Designing a nanobody against phosphoribosylglycinamide formyltransferase

A tryptophan in one of the target's loops is the landmark of this site, offering a broad aromatic face for a binder to lean on. The target is phosphoribosylglycinamide formyltransferase from Actinomycetes, possibly a single domain of it, and the binder is a nanobody. All structures and binding outcomes described here are computed predictions, not experimental measurements.

Target sequence: MPHPVMFSEHDPGLADVRAIALAFPGAVEKISWGRPVFCAPKMFAVYGGSEKGEAKGVHVPYPHALLIKVDDSDRRALVQDRRYFFPAYLGPFGWLGLDLTATVVDWTEVRELLDASYRMVAPKKLLRQLDQRQSGSGPDMIRSETP

Starting nanobody: QVQLVESGGGLVQAGDSLRLSCAASGRIYDDYAMGWFRQALGKEREFVAVILELIGLEYYTDSVKGRFTISRDNAKNTVYLQMNSLKPEDTAVYYCARTDDLEGFLSQSPSSYDYWGQGTQVTVSS

Modelled complex:
Amino acid sequence: MPHPVMFSEHDPGLADVRAIALAFPGAVEKISWGRPVFCAPKMFAVYGGSEKGEAKGVHVPYPHALLIKVDDSDRRALVQDRRYFFPAYLGPFGWLGLDLTATVVDWTEVRELLDASYRMVAPKKLLRQLDQRQSGSGPDMIRSETP
Amino acid sequence: QVQLVESGGGLVQAGDSLRLSCAASGRIYDDYAMGWFRQALGKEREFVAVILELIGLEYYTDSVKGRFTISRDNAKNTVYLQMNSLKPEDTAVYYCARTDDLEGFLSQSPSSYDYWGQGTQVTVSS
Repeated sequence: MPHPVMFSEHDPGLADVRAIALAFPGAVEKISWGRPVFCAPKMFAVYGGSEKGEAKGVHVPYPHALLIKVDDSDRRALVQDRRYFFPAYLGPFGWLGLDLTATVVDWTEVRELLDASYRMVAPKKLLRQLDQRQSGSGPDMIRSETP
Repeated sequence: QVQLVESGGGLVQAGDSLRLSCAASGRIYDDYAMGWFRQALGKEREFVAVILELIGLEYYTDSVKGRFTISRDNAKNTVYLQMNSLKPEDTAVYYCARTDDLEGFLSQSPSSYDYWGQGTQVTVSS
């Protein structure tokens, strides 16, 4: 049975998350568990999430959140920041949630979070492509105009 | 329709190894959680292991960690449970199961799984 849809196309921050996430080499969006997930080919980001509540089976919704995988050292620093939450189901496996509506979103920070998550899951071939794109962003441009 | 068929069970002695197979009639997509459960005589069906390819995740119940390994072969559309250092308390009917729901994956509850095989008996004598 298909999972209920858990998002709307105009949700806050979704368009910006898509723009950033889909720019990574080999990145695709699919709907898994009713949510937009971003993969290359392993999942490196989810839009929307929840946190377990105090009562069994009760969840606190974060429908406008970015879920990303974070290494242990970064996670220890980030859990002190109120904008981040421990997502249900994925939290025990190294994921954090960032509430995109808690404060004004720092999109430089979001870009860095997505890059780090992508690098934790993507195969070496795609990481080499990403490194080439980032090193190739210098001044070396080819103009099509003639004098 | 998904059909799951387990094989590889049998009678072995403590300390032996067995490899269980779960052949699926349909494709196993990467956002499906594929798991193994077991049921000893007179007991409730209990979680053993699960694999979720989309996340690159394998998870095991504590009593089998370090002894059992779940894996899958995409070309054969098959999930495996390698069982090493078997103990008499591992004696049970082993079931392969699938859930498409993330909640079911982590609940470790049989009620959260939608599709089941018929089971294969593993008996470990002391």

Numbering is sequential along each chain and follows no antibody scheme. Substitutions are always in the binder, and target residues are identified as such. At the start, binder D31 in CDR1, L52 and L54 in CDR2, and L102 in CDR3 gather around the tryptophan, target W33. Target M43, Y89 and F93 extend this hydrophobic surface, while target K30 and K42 form salt bridges with binder D30 and E53. This design is the first running best.

1. The round changes L to Y at position 54 and L to G at position 106. L54 rests against target W33 and M43 and shares a backbone hydrogen bond with the latter, while L106, in CDR3, lies on target Y89 and F93. Predicted affinity is far lower, and neither substitution is kept. The variant cannot be placed reliably on the target. Crowding by the tyrosine or loss of the CDR3 leucine could each be responsible.

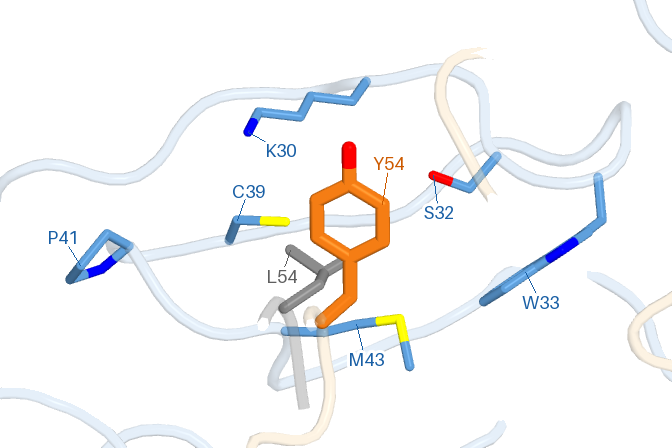
L to Y at position 54, with the old side chain gray, the new one orange, and target residues including W33, C39 and M43 blue. Here and below, any dashes link polar atoms that lie close in one sampled model; the text goes by what most predictions agree on, which may be fewer bonds.

2. L to P at position 57 comes with D to W at position 100. L57, in CDR2, contacts target F93, and D100, in CDR3, only grazes target W33. The pair is far inferior by the score and is dropped. With no dependable bound structure, the cause is uncertain: proline may distort the backbone, or tryptophan may not fit.

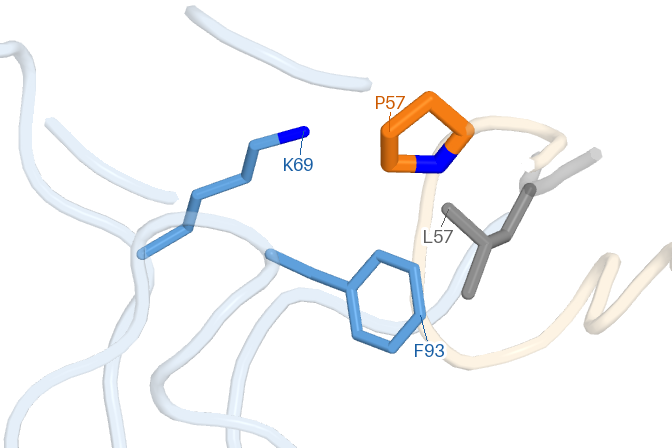
L to P at position 57, with target K69 and F93.

3. L to G at position 106 is now made alone, removing the side chain that meets target Y89 and F93. Predicted affinity is far lower, so the leucine stays. No clear binding arrangement emerges. In this sequence background the substitution is enough to do the damage, perhaps because nothing makes up for the lost contact with the two rings.

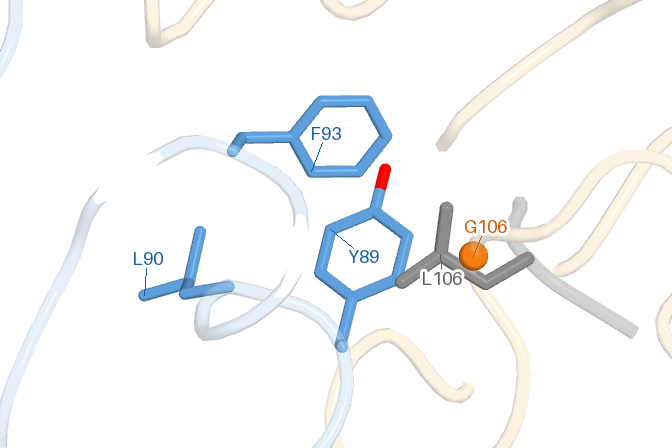
L to G at position 106, with target Y89, L90 and F93.

4. The substitutions are D to N at position 31 and I to Y at position 55. D31 hydrogen-bonds to target S32 and touches target W33, and I55, in CDR2, leans on target M43. By the score the variant is far inferior, and it is set aside. Its placement is unreliable. Asparagine keeps the shape of aspartate without the charge, and tyrosine adds bulk, but their effects cannot be separated.

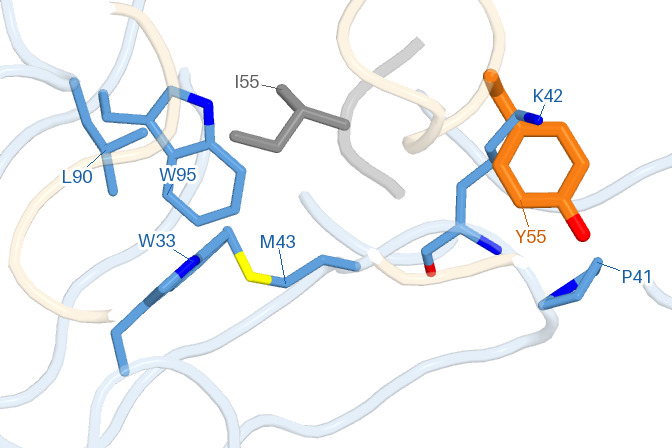
I to Y at position 55, overlaid on the earlier pose, with target W33, M43, L90 and W95.

5. L to R at position 54 is paired with E to R at position 103. L54 contacts target W33 and M43, and E103, in CDR3, lies against target Y89. The result is a much lower predicted affinity, and the running best stands. No convincing complex forms in the model. Added positive charge may be a poor match for a hydrophobic patch bordered by lysines.

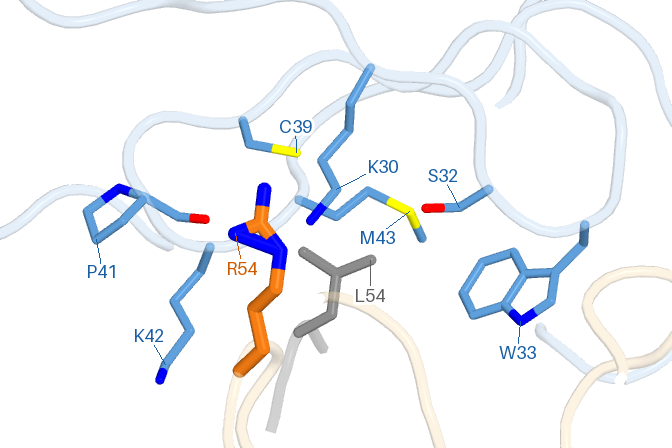
L to R at position 54, overlaid on the earlier pose, with target K30, W33, K42 and M43.

6. This round changes L to R at both position 57 and position 102. The first leucine touches target F93, and the second target W33 and Y89. The variant is far inferior by the score and is not kept. It has no well-defined position on the target. Arginine can stack on aromatic rings, but burying its charge where a leucine sat is probably costly.

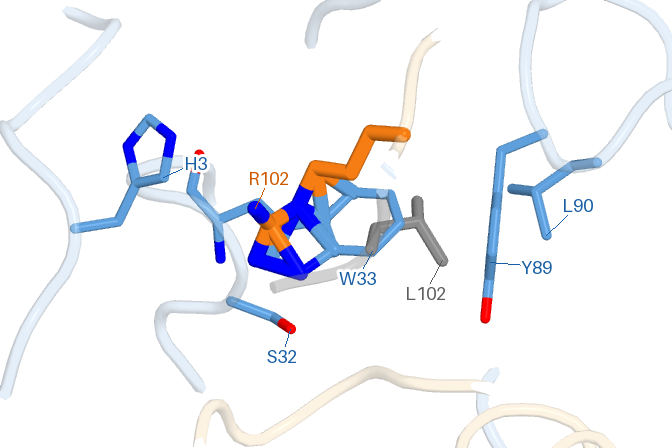
L to R at position 102, with target W33, Y89 and L90.

7. L to D at position 54 accompanies D to E at position 101. L54 sits against target W33 and M43, whereas D101, in CDR3, only brushes target H3. Predicted affinity is far lower, and both substitutions are discarded. The bound structure is uncertain. Position 54 is the likelier culprit, since it trades a hydrophobic contact for a charge, but the round does not isolate it.

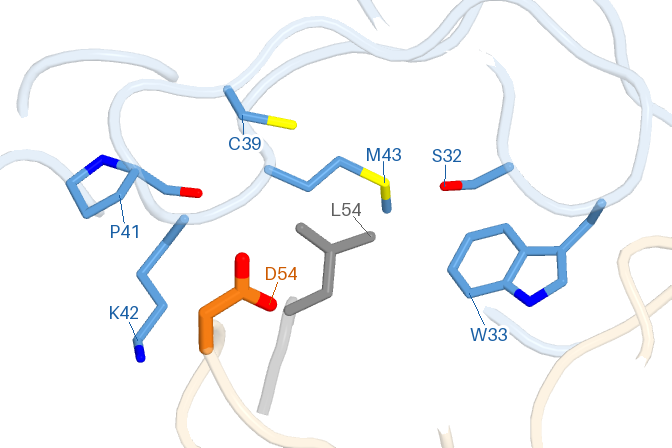
L to D at position 54, overlaid on the earlier pose, with target W33, C39 and M43.

8. Next come L to R at position 52 and L to Q at position 102. Both leucines contact target W33, and L102 also reaches target Y89. This design is far inferior by the score, leaving the running best unchanged. It finds no reliable fit, plausibly because polar side chains replace hydrophobic partners of the tryptophan.

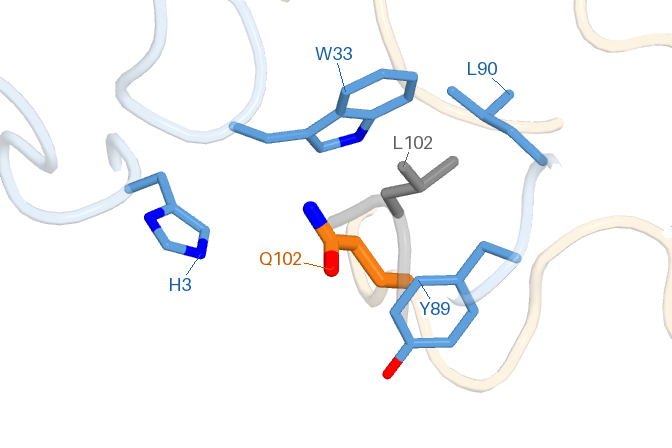
L to Q at position 102, with target H3, W33, Y89 and L90.

9. Within CDR2, E to Y at position 53 joins L to D at position 57. E53 holds target K42 through a salt bridge and a backbone hydrogen bond, and L57 rests on target F93. Predicted affinity comes out far lower, and the pair is dropped. No trustworthy contacts are available. Removing the lysine's charge partner and setting a carboxylate beside phenylalanine are both possible causes.

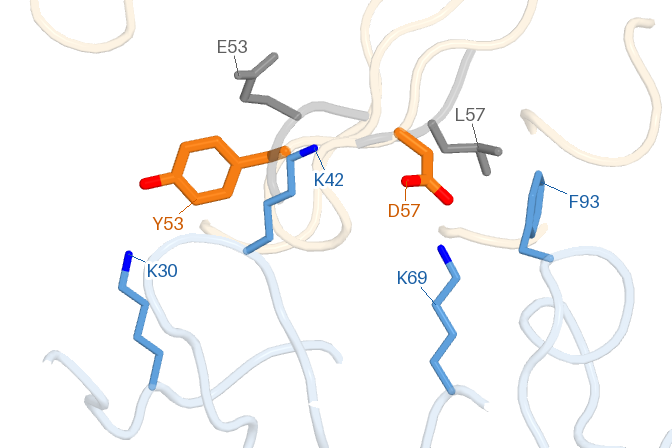
L to D at position 57 and E to Y at position 53, with target K30, K42, K69 and F93.

10. M to F at position 34, in CDR1, is combined with S to K at position 109, in CDR3. Neither original residue touches the target consistently. Predicted affinity is higher, and the variant becomes the running best. F34 still makes no lasting contact, and K109 comes near target K56, a like charge. The contacts do not explain this gain.

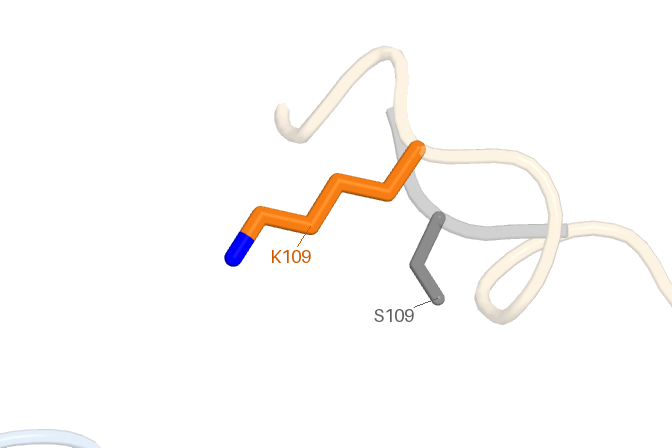
S to K at position 109, with no target residue near enough to be drawn.

11. The round combines L to R at position 54 with L to G at position 106. L54 meets target W33 and M43, and L106 meets target Y89 and F93. The variant is far inferior by the score and is discarded. It cannot be placed with confidence, so binder F34 and K109 evidently do not offset this pair of substitutions.

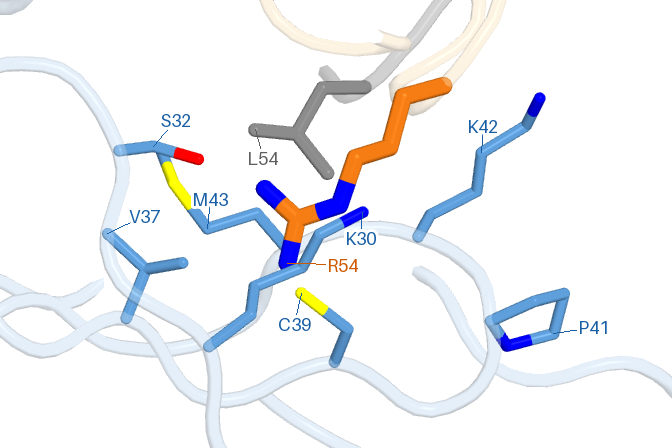
L to R at position 54, overlaid on the earlier pose, with target K30, C39, K42 and M43.

12. D to E at position 100 goes with D to Y at position 101. Both aspartates skim target W33, and D101 also skims target H3. Predicted affinity is about the same, and the aspartates are retained. E100 lightly touches both target residues, while Y101 settles against target H3. A new contact need not bring a net gain.

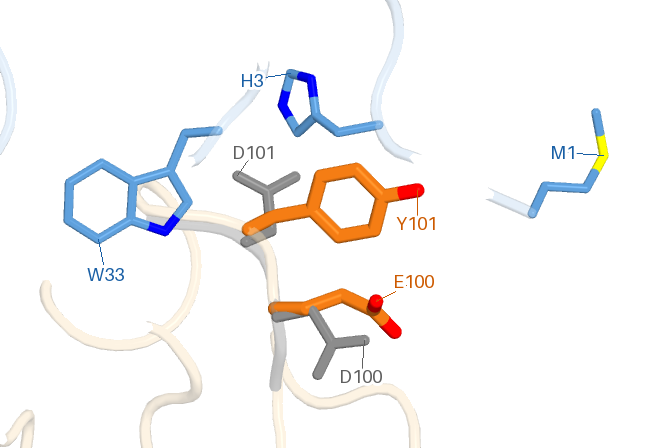
D to E at position 100 and D to Y at position 101, with target M1, H3 and W33.

13. In CDR2, L to V at position 54 comes with Y to S at position 59. L54 contacts target W33 and M43, and Y59 just reaches target F93. The pair is inferior by the score and is not adopted. V54 keeps the tryptophan contact and the backbone hydrogen bond but stops packing against target M43, and S59 has no steady contact. Both side chains may simply be too short.

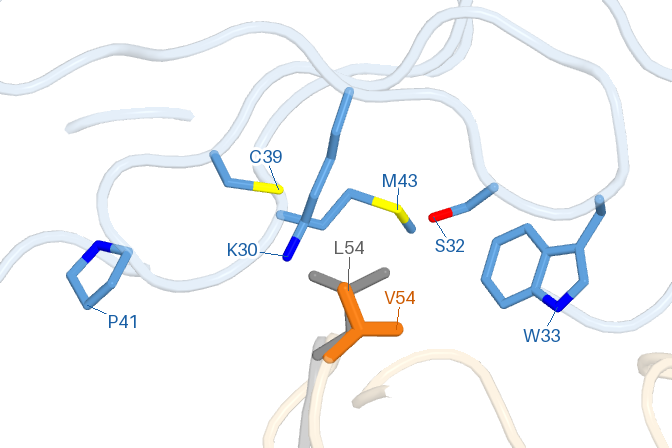
L to V at position 54, with target W33, C39 and M43.

14. The substitutions are G to R at position 56 and L to I at position 102. G56, in CDR2, grazes target K42, and L102 now lies against target W33, Y89 and L90. Predicted affinity is lower, so the running best holds. I102 keeps the same partners, while R56 lies along target K42 and hydrogen-bonds to the backbone of target V121. Binder D30 switches its salt bridge from target K30 to target K42, a rearrangement that may cost more than the new contacts return.

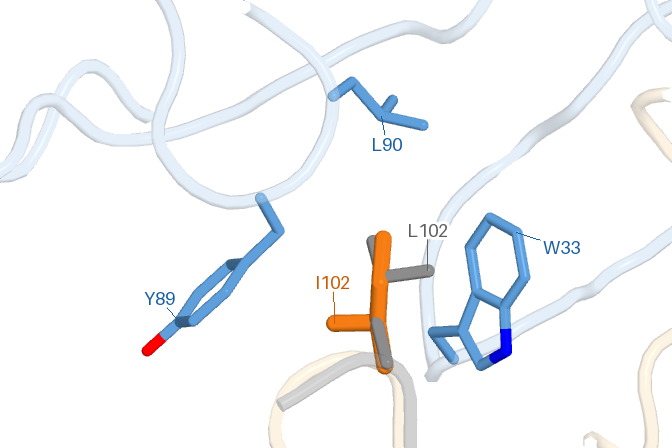
L to I at position 102, with target W33, Y89 and L90.

15. L to F at position 57 is tried with E to L at position 103. The original residues touch target F93 and Y89, respectively. By the score the design is inferior, and it is dropped. Each new side chain keeps the old partner, and binder K109 is no longer near target K56. These contacts offer no clear reason for the decline.

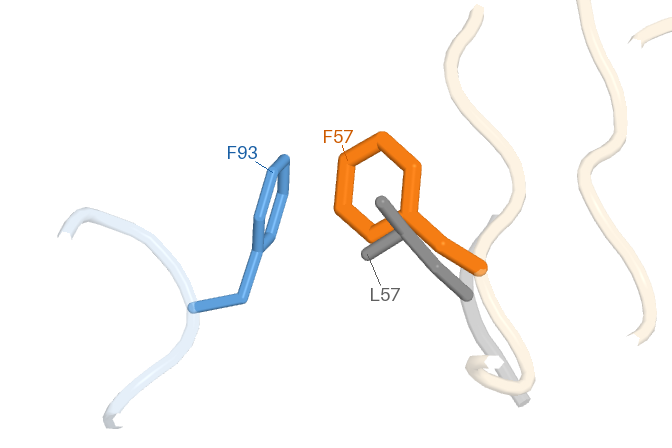
L to F at position 57, with target F93.

16. L to W at position 106 replaces the leucine lying on target Y89 and F93. The variant is superior by the score and takes over as the running best. W106 retains only target Y89, but binder L54 gains target C39, binder I55 gains target W33, and binder K109 parts from target K56. The benefit may therefore come indirectly, through a closer fit of CDR2.

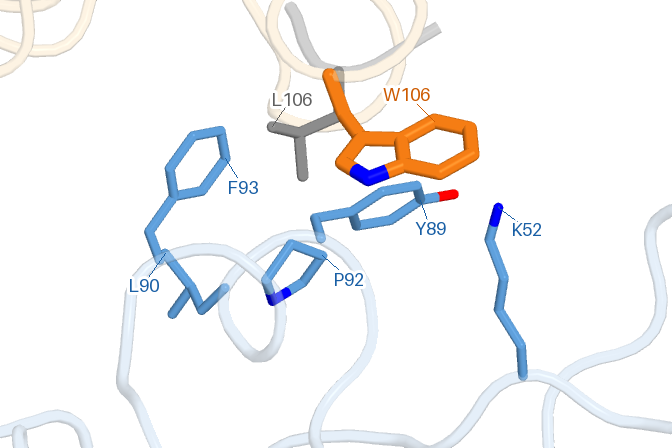
L to W at position 106, with target K52, Y89, L90 and F93.

17. I to V at position 55 is paired with W to G at position 106. I55 touches target W33 and M43, and W106 rests on target Y89. Predicted affinity is higher, and both substitutions are carried forward. The nanobody shifts: V55 nestles among target M43, L90 and W95, while G106 only brushes target Y89. Binder Y59 now lies on target F93, and binder D101 hydrogen-bonds to target H3. Lost are the salt bridge from binder E53 to target K42 and the contacts of binder E103 and F105 with target Y89 and F93, respectively. Glycine at 106 is harmful in round 3, so its effect seems to depend on the surrounding sequence and pose. Neither substitution can be credited alone.

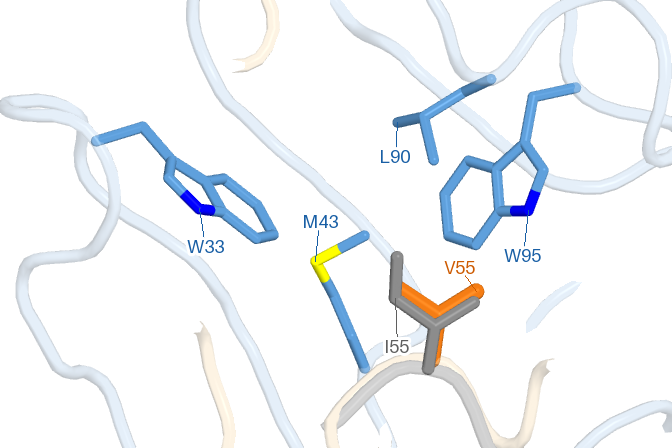
I to V at position 55, with target W33, M43, L90 and W95.

The best design overall is that of round 17, with a predicted affinity far higher than at the start and a confidently modelled interface. Relative to the starting nanobody, it carries M to F at position 34, I to V at position 55, L to G at position 106 and S to K at position 109.

Final nanobody: QVQLVESGGGLVQAGDSLRLSCAASGRIYDDYAFGWFRQALGKEREFVAVILELVGLEYYTDSVKGRFTISRDNAKNTVYLQMNSLKPEDTAVYYCARTDDLEGFGSQKPSSYDYWGQGTQVTVSS

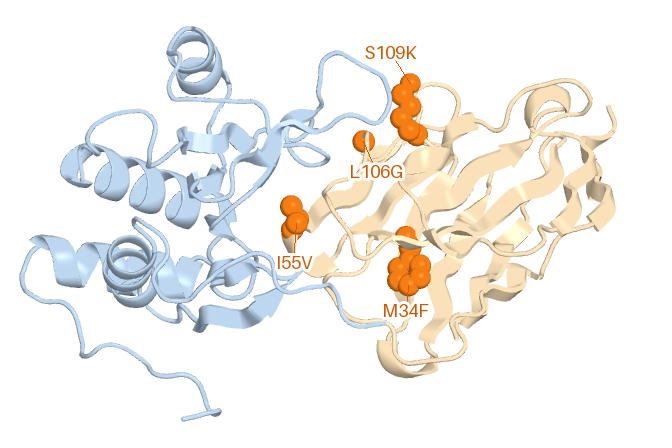
The whole final complex, with the target pale blue, the binder pale orange, and side chains that differ from the start as orange spheres.

Against this target, the predictions favor medium-sized aliphatic side chains over the hydrophobic surface. Binder L52, L54 and L102 surround target W33, binder V55 fills in by target M43, L90 and W95, and binder L57 and Y59 cover target F93. Position 54 also ties the two backbones together at target M43. Polar contacts complete the interface: binder D30 pairs with target K30, binder D31 with target S32, binder D101 with target H3, and binder E103 with target R35 and S50.

The predictions disfavor every variant that puts a charged or polar residue at position 52, 54, 57 or 102, and even hydrophobic replacements at the last three fare worse, although each comes with a second substitution. Leucine is the best-supported choice at all four. Binder F34 and K109 are favored as a pair, for reasons the contacts do not reveal. Position 106 depends on context: a large hydrophobic side chain is favored alongside binder I55, whereas glycine fares well only with V55 in the shifted pose, where binder S107 lies against target Y89 and F93. The predictions thus argue against shrinking position 106 unless another part of the binder covers those rings.